Recognition of a clostridial YlbF family regulator by a three-helix minibinder

The surface to be covered lay mostly on the helices of a YlbF family regulator from Clostridia. It was chemically mixed, with charged and amide side chains interspersed among methionines, leucines and aromatic rings.

The target sequence was: MDILKMAKQLGEAIADSTEMQELKKAEAMLMLDREAKELYQKYMKAKFKKQKAELLNKNVTSDFREIENRALKNPLLKRLISCQESFNRLIKNVNAVMAFAIEETPLDGGCFKKCHGNCGKCTEGVVNSCDGYTDDKTI

The 87-residue binder began as: DDEDALLIFYSELNQFLNQFQIAVIALEIAKENGGDPGFARQAFRNVYRSFIRILRKARPKLSEEDYEEIKEELEELFDELEEKINQ

The two are predicted to dock like this:
Amino acid sequence: MDILKMAKQLGEAIADSTEMQELKKAEAMLMLDREAKELYQKYMKAKFKKQKAELLNKNVTSDFREIENRALKNPLLKRLISCQESFNRLIKNVNAVMAFAIEETPLDGGCFKKCHGNCGKCTEGVVNSCDGYTDDKTI
Amino acid sequence: DDEDALLIFYSELNQFLNQFQIAVIALEIAKENGGDPGFARQAFRNVYRSFIRILRKARPKLSEEDYEEIKEELEELFDELEEKINQ
Repeated sequence: MDILKMAKQLGEAIADSTEMQELKKAEAMLMLDREAKELYQKYMKAKFKKQKAELLNKNVTSDFREIENRALKNPLLKRLISCQESFNRLIKNVNAVMAFAIEETPLDGGCFKKCHGNCGKCTEGVVNSCDGYTDDKTI
Repeated sequence: DDEDALLIFYSELNQFLNQFQIAVIALEIAKENGGDPGFARQAFRNVYRSFIRILRKARPKLSEEDYEEIKEELEELFDELEEKINQ
């Protein structure tokens, strides 16, 4: 089994996903509208500064709220932002599934206490008493 | 044409912010479990290098003011996170 071949297959599935297709459509529609493109550039610049402040536990700048309000009133930007959030959620979910699978690998036998396949989705939260030490939880 | 390149750059910036947030979460988990932060540090540098490459590719389409501002903000962010890794 080739891990890199499987990673390529995963990337292809993400590229074919509904989330990617809708994001590409929203981007294409935005490219047809000069005013929307200009506002999007201002929005993304302000969003970058806001997310940086949040990562550093600093106060969020007030100019982001004004730019966000303008962006959400533009139908093309509202659609694009929604599609970006959906795609970002897909990527976060894929990473969470991989991290869970790596951490759950049994060291001395299987553990059946985690919900797989019986209820469709099962979340246990962060408290887990039978996981062994695995080496690496970094990306 | 120039507008399309700027749009592509800002779309890639959004993807970078999400990848970066995931790397920060992985660092925090590694520190809580007493793990080696070396992999987290390398992951941050790989993400930073990828973004710097994208930013430089977009530079002809950005105003000098925007380019320098974004570059400075990114360098500042990575410097501060590198300090957190070393705590």

All structures and binding effects described here were model predictions, and experiments might show otherwise. Each mutant was made from the best design so far, initially the starting binder, which could not be placed on the target with confidence.

1. With Asp66 changed to Val in the binder's third helix, the complex was predicted to be less stable. A carboxylate gave way to a nonpolar, β-branched side chain. Neither version had a reliable position on the target, so no contact could account for the loss, and Asp66 stayed.

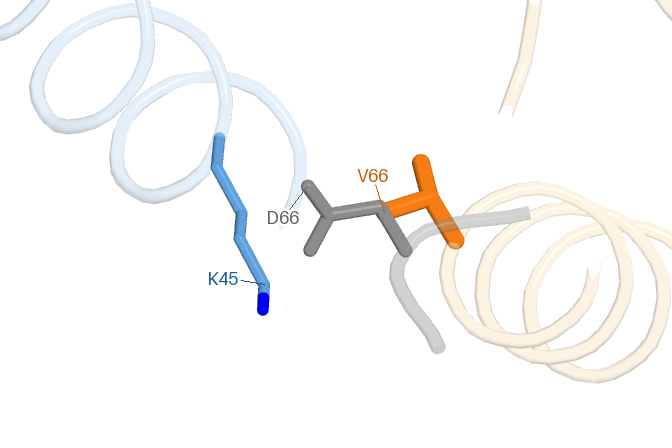
Asp66 to Val near target Lys45, with the old side chain in gray, the new one in orange and the target in blue. In every panel, a dashed line is a polar contact in that particular model; the text goes by what most predictions agree on, which may be fewer bonds.

2. Modeling suggested that Pro37 to Ile, in the second helix, left binding about the same as in the best design so far. The mutation freed the backbone from the proline ring and added hydrophobic bulk, but the binder's placement was uncertain either way. It was not kept.

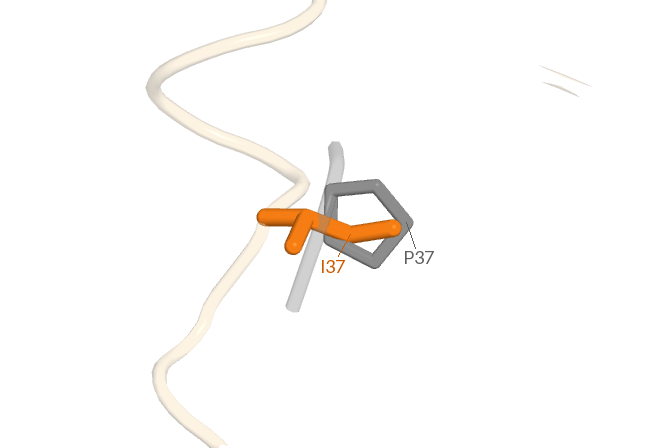
Pro37 to Ile, with the old binder laid onto the new pose and no target residue near enough to draw.

3. Judged against the best design so far, the mutant carrying Leu13 to Glu, Leu77 to Tyr and Glu80 to Gln had a looser predicted hold. The first helix gained a charge, while the third gained an aromatic ring and lost a charge. Without a dependable structure the effects could not be separated, and all three were dropped.

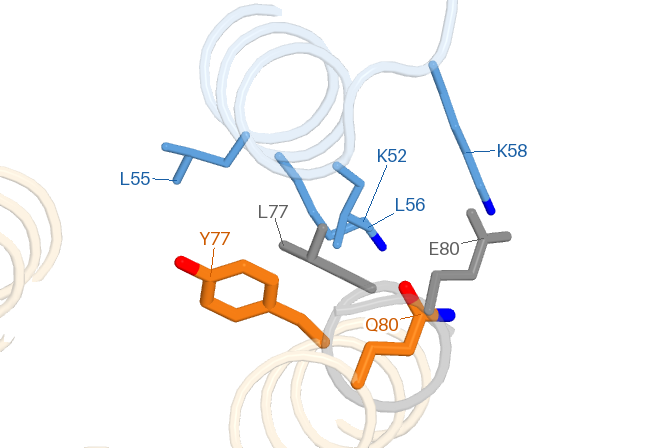
Leu77 to Tyr and Glu80 to Gln beside target Lys52, Leu55, Leu56 and Lys58.

4. Once the binder acquired Glu73 to Ile, the computed complex was less stable. Isoleucine cannot form the salt bridges open to glutamate, which may have mattered on the third helix, although the docking was too doubtful to tell. Glu73 was retained.

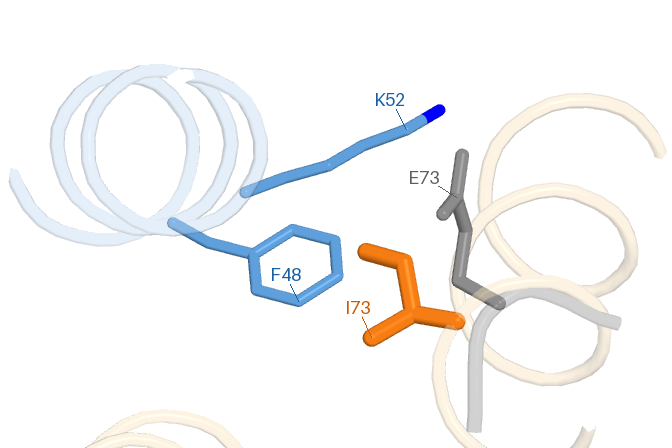
Glu73 to Ile near target Phe48 and Lys52, with the old binder superimposed on the new pose.

5. The model indicated that Glu3 to Thr made little difference to binding. A small hydroxyl-bearing side chain replaced an acid at the start of the first helix. No definite binding mode emerged, and the mutation was set aside.

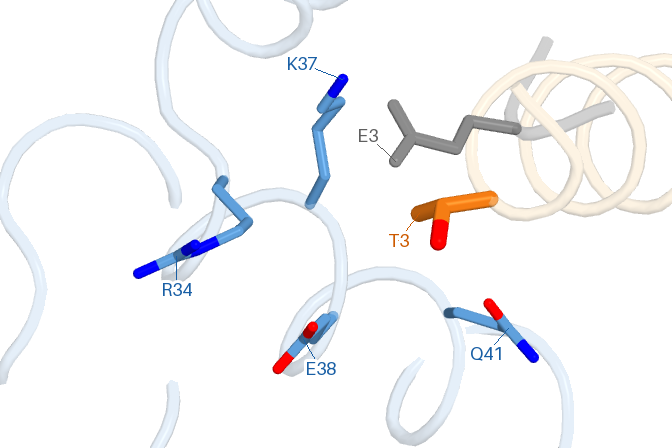
Glu3 to Thr among target Arg34, Lys37, Glu38 and Gln41.

6. Relative to the best design so far, the Leu17 to Arg, Ile22 to Phe and Asp66 to Gln mutant was predicted to grip more loosely. It put a positive charge and a ring at two aliphatic positions of the first helix and neutralized an acid on the third. No trustworthy contacts explained the result, and none of the changes was kept.

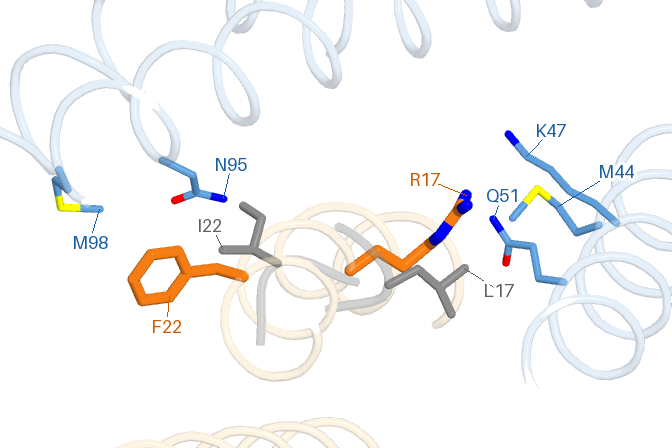
Leu17 to Arg and Ile22 to Phe with target Met44, Lys47, Gln51, Asn95 and Met98, the old binder overlaid on the new pose.

7. Given Phe16 to Leu, Ile25 to Ala and Phe39 to Gly, the complex was expected to be about as stable as before. All three trimmed hydrophobic bulk, two from the first helix and one from the second. The binder's orientation remained unresolved, and the larger residues stayed.

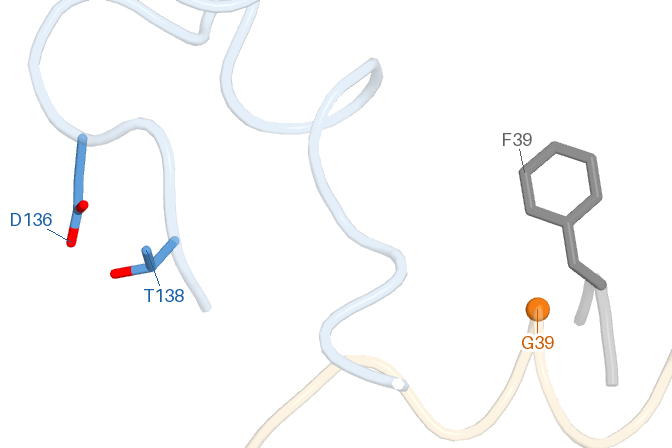
Phe39 to Gly with target Asp136 and Thr138.

8. In the model, Glu69 to Asp left binding essentially unchanged. This third-helix mutation preserved the charge while shortening its reach by one methylene. With no secure placement, it revealed little about the preferred length, and it was not adopted.

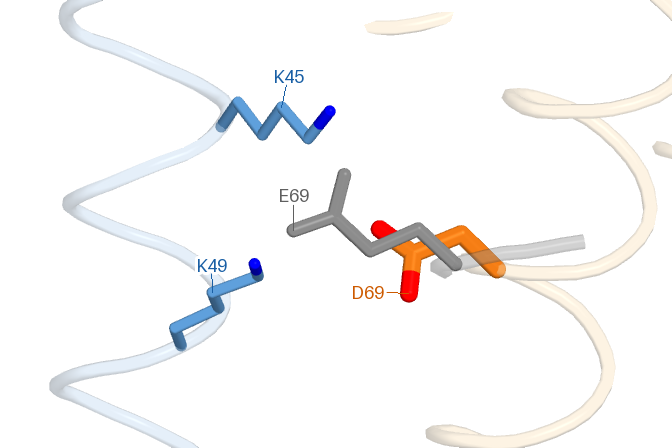
Glu69 to Asp beside target Lys45 and Lys49.

9. Compared with the best design so far, the Tyr10 to Ile, Ala26 to Thr and Ala40 to Tyr mutant had a weaker computed hold. The first helix lost a ring and took on two β-branched residues, and the second gained a bulky side chain. Helix packing may have suffered, but the interface was too uncertain to interpret. The mutant was discarded.

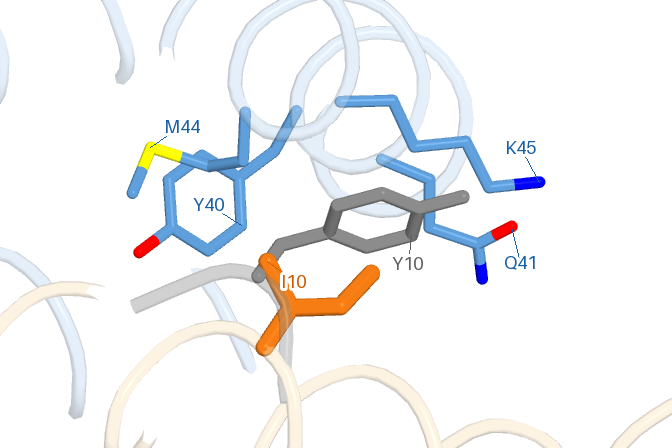
Tyr10 to Ile with target Tyr40, Gln41, Met44 and Lys45.

10. With Asn18 to Ser, Phe20 to Val and Glu76 to Gln, the predicted stability of the complex hardly moved. Two first-helix side chains shrank and a third-helix acid became an amide. Their partners could not be assigned, and the mutations were left behind.

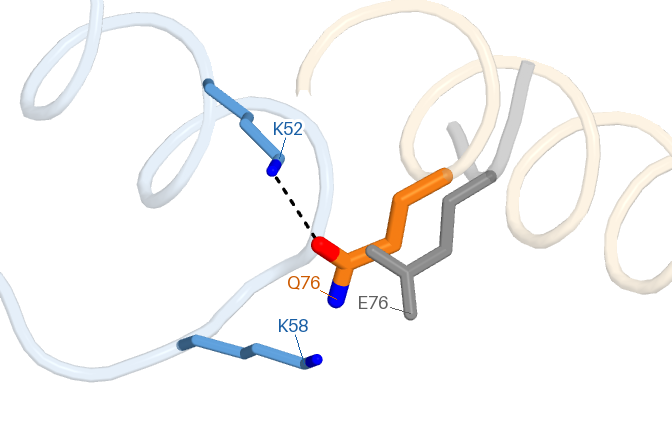
Glu76 to Gln near target Lys52 and Lys58, with the old binder laid onto the new pose.

11. Modeling suggested that Tyr10 to Arg, Glu69 to Lys and Glu80 to Arg loosened binding. Together they made the first and third helices considerably more positive, plausibly a poor match for a lysine-rich surface, though no reliable structure supported that inference. The starting binder remained the best design so far.

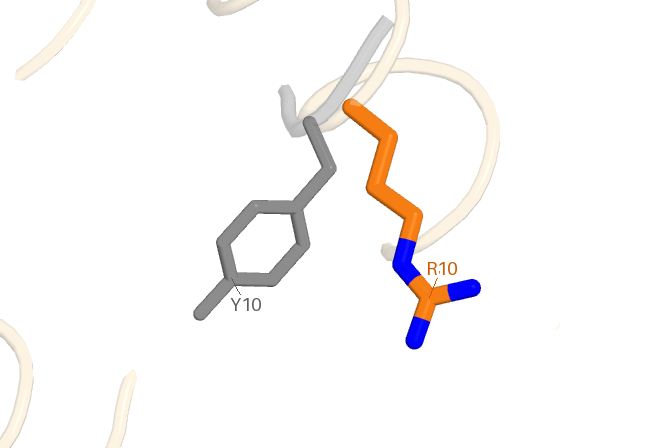
Tyr10 to Arg, with the old binder superimposed on the new pose and no target residue within drawing range.

12. Judged against the best design so far, the Leu6 to Val, Leu7 to Ile and Leu13 to Ala mutant had a firmer predicted hold. The binder now took a well-defined position, with its first helix along the target. Val6 rested against target Gln41, Ile7 against target Tyr40 and Gln41, and Ala13 against target Phe48. Smaller or differently branched hydrophobic side chains may have let the helices fit more closely, but no single mutation could be credited. All three were carried forward.

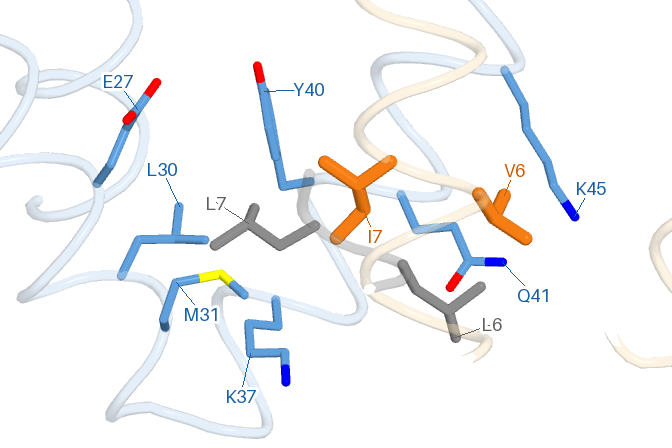
Leu7 to Ile and Leu6 to Val among target residues including Leu30, Met31, Lys37, Tyr40 and Gln41.

13. Once the binder acquired Tyr10 to Trp, the computed complex was more stable. The first-helix tyrosine had lain against target Met44, Lys45 and Phe48. Tryptophan kept those neighbors and also reached target Tyr40, so the broader indole probably covered this largely nonpolar patch more fully. The binder shifted, bringing Ile7 onto target Leu30 and Ile8 onto target Met31, while Glu3 came near the like charge of target Glu38. Ile7 left target Gln41, Ala13 left target Phe48, and Asn14 lost its hydrogen bond to the backbone of target Met44. Trp10 was kept.

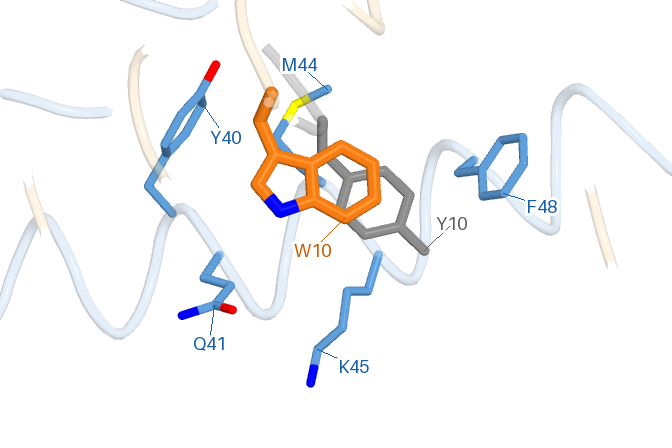
Tyr10 to Trp with target Tyr40, Gln41, Met44, Lys45 and Phe48, the old binder overlaid on the new pose.

14. The modeled complex suggested that Glu3 to Leu tightened binding. Glu3 had formed a salt bridge with target Lys37 but also sat close to target Glu38. Leucine gave up both attraction and repulsion and lay against target Arg34 and Lys37, whose long side chains offer nonpolar surface. Threonine had also removed this charge without benefit, albeit in a binder of uncertain placement, so hydrophobic contact may have mattered as well as relief of repulsion. Elsewhere, binder Asp66 gained a hydrogen bond to target Gln41, while Ile7 parted from target Leu30 and Glu73 from target Lys49. Leu3 joined the best design so far.

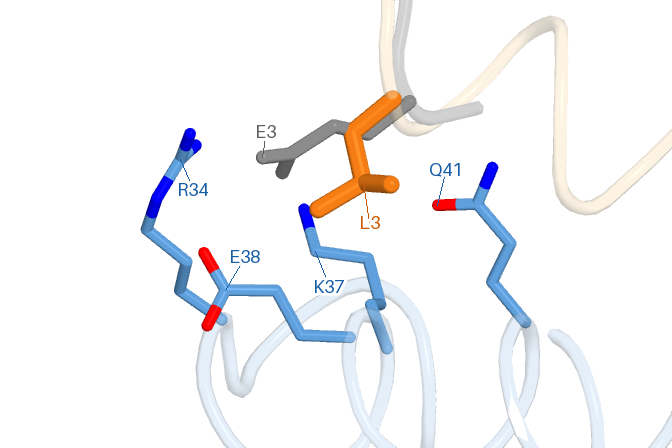
Glu3 to Leu among target Arg34, Lys37, Glu38 and Gln41.

15. Against the best design so far, the Asp4 to Glu, Asn14 to Gln and Glu80 to Gly mutant was predicted to hold more firmly. In the first helix, Glu4 kept the contact with target Met31 but not the salt bridge to target Lys37, which binder Asp2 took over as the pose shifted. The longer Gln14 stayed against target Met44 and hydrogen-bonded to target Gln51 instead of Lys47. In the third helix, Gly80 forfeited a salt bridge to target Lys58 and only grazed target Leu56. Leu3 gained target Met31 and Val6 moved from target Gln41 to Tyr40, while Ile7 left target Lys37 and Ile8 left target Met31. A better-seated first helix perhaps outweighed the losses, and the three mutations were carried forward together.

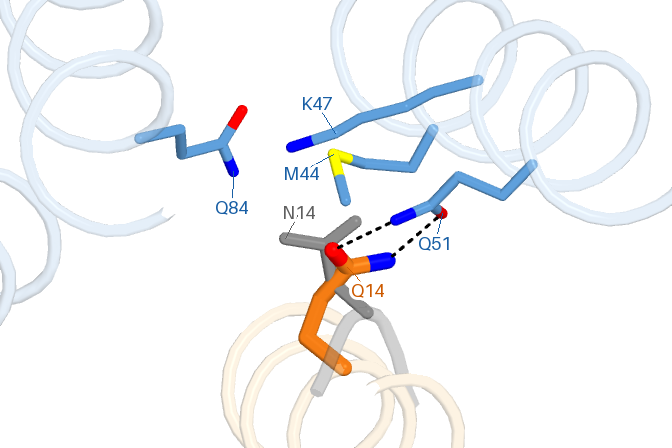
Asn14 to Gln with target Met44, Lys47, Gln51 and Gln84.

16. With Leu3 to Thr, Phe20 to Leu and Gln21 to Lys, all in the first helix, the complex was expected to be less stable. Thr3 still touched target Lys37 but exchanged target Met31 for a hydrogen bond to target Gln41. Leu20 met target Leu55 more fully than phenylalanine had, and Lys21 touched it as glutamine had. The binder moved, drawing Val6 and Ile7 toward target Gln41 and separating Asp2 from target Lys37 and Val6 from target Tyr40. The new hydrogen bond apparently did not repay these losses, and the mutant was rejected.

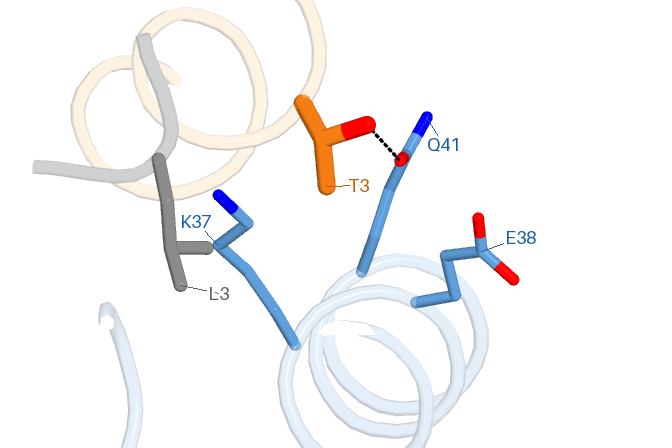
Leu3 to Thr near target Lys37, Glu38 and Gln41, with the old binder laid onto the new pose.

17. The model indicated that Phe20 to Leu, Lys31 to Gln and Lys84 to Gln loosened binding greatly. In the first helix, Leu20 again settled against target Leu55, while binder position 31 had no lasting partner before or after. In the third, Lys84 had only brushed target Leu55, Leu56 and Asn57, whereas Gln84 hydrogen-bonded to the backbone of target Leu55. Yet the pose shifted, parting Asp2, Leu3 and Val6 from target Lys37, Met31 and Tyr40, respectively. The local contacts did not explain so large a decline, though this distant rearrangement may have contributed. Nothing was kept.

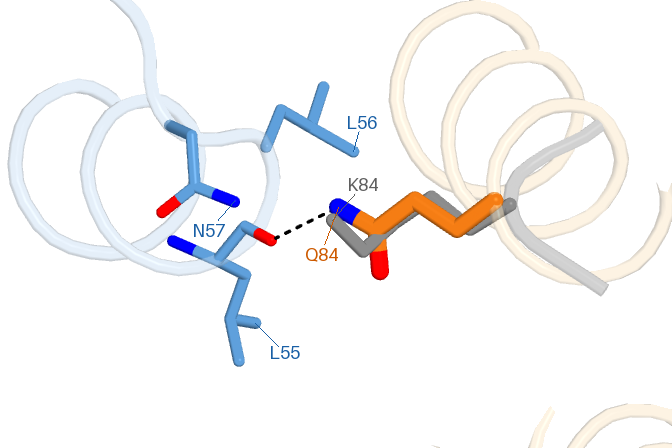
Lys84 to Gln beside target Leu55, Leu56 and Asn57, with the old binder superimposed on the new pose.

18. Compared with the best design so far, the Glu32 to Ala, Pro60 to Lys and Glu76 to Asp mutant had a far looser predicted hold. Ala32 removed a first-helix acid from beside target Glu103, and position 60 in the second helix made no consistent target contact in either form. Asp76, in the third, preserved the salt bridge to target Lys52 and added one to target Lys58. Despite these attractive local changes, the binder shifted, and Asp2, Leu3 and Val6 lost the same partners as in the previous mutant. Replacing the proline or shortening the acid might have altered the seating, but neither was tested alone. The mutant was dropped.

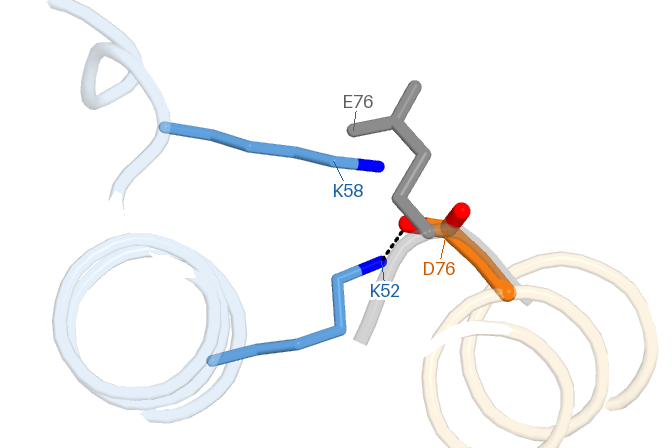
Glu76 to Asp with target Lys52 and Lys58.

19. Given Leu17 to Met, Val24 to Ala and Leu77 to Val, the computed complex was much less stable. In the first helix, Met17 retained target Phe48 and added target Gln51, while Ala24 lost a glancing contact with target Leu55. In the third, Leu77 had spanned target Lys52, Leu55 and Leu56, but valine reached only the lysine. Uncovering the two leucines was a plausible cost, and Asp2, Leu3 and Val6 again lost target Lys37, Met31 and Tyr40. These mutations were not retained.

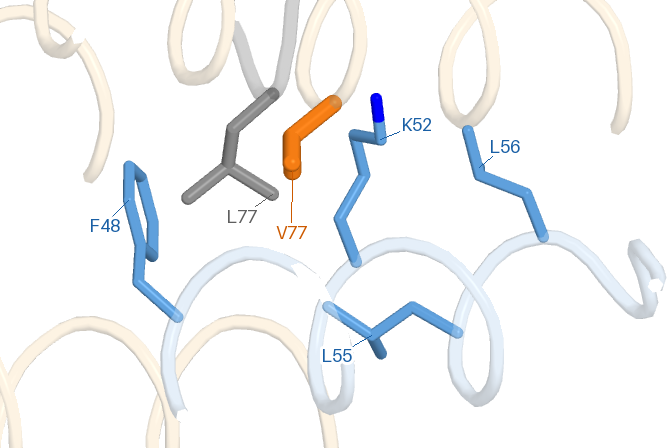
Leu77 to Val with target Phe48, Lys52, Leu55 and Leu56.

The best design overall was mutant 15, which had a confidently modeled interface and was predicted to bind far better than the starting binder. It carried Glu3 to Leu, Asp4 to Glu, Leu6 to Val, Leu7 to Ile, Tyr10 to Trp, Leu13 to Ala, Asn14 to Gln and Glu80 to Gly.

Its sequence was: DDLEAVIIFWSEAQQFLNQFQIAVIALEIAKENGGDPGFARQAFRNVYRSFIRILRKARPKLSEEDYEEIKEELEELFDGLEEKINQ

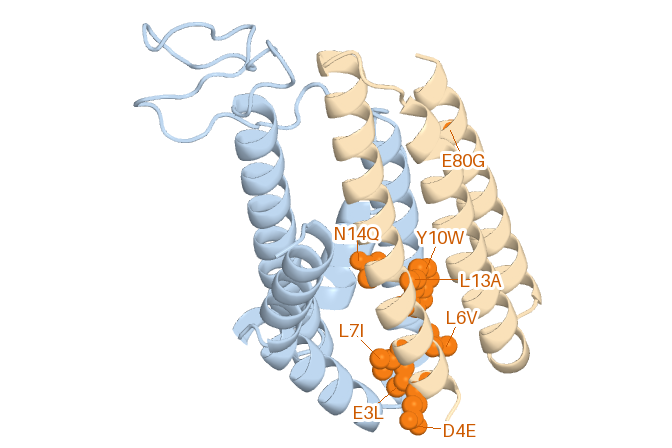
The whole final complex, with the target in pale blue, the binder in pale orange and the side chains that differ from the start as orange spheres.

The predictions favored a binder that laid its first and third helices along the target's nonpolar track from Met31 through Tyr40, Met44 and Phe48 to Leu55 and Leu56. Two preferences rested on single mutations: a large aromatic side chain at binder position 10, spanning target Tyr40 to Phe48, and leucine rather than an acid at position 3, finally against target Met31 and Lys37. Compact hydrophobic residues at binder positions 6, 7 and 13, and a glutamine at 14 reaching target Gln51, were favored only within groups. In the final model, binder Leu17, Phe51, Ile70 and Leu74 surrounded target Phe48, while Leu77 and Leu81 covered target Leu56.

Beside this track, the predictions favored acids at binder positions 66, 69, 73 and 76, paired with target Lys45, Lys49 and Lys52. They argued against nonpolar replacements for Asp66 or Glu73 and, less directly, against adding positive charge to this face or shortening Leu77. They also disfavored combinations that won a local hydrogen bond or salt bridge while pulling the binder's Asp2, Leu3 and Val6 away from the target's Lys37, Met31 and Tyr40.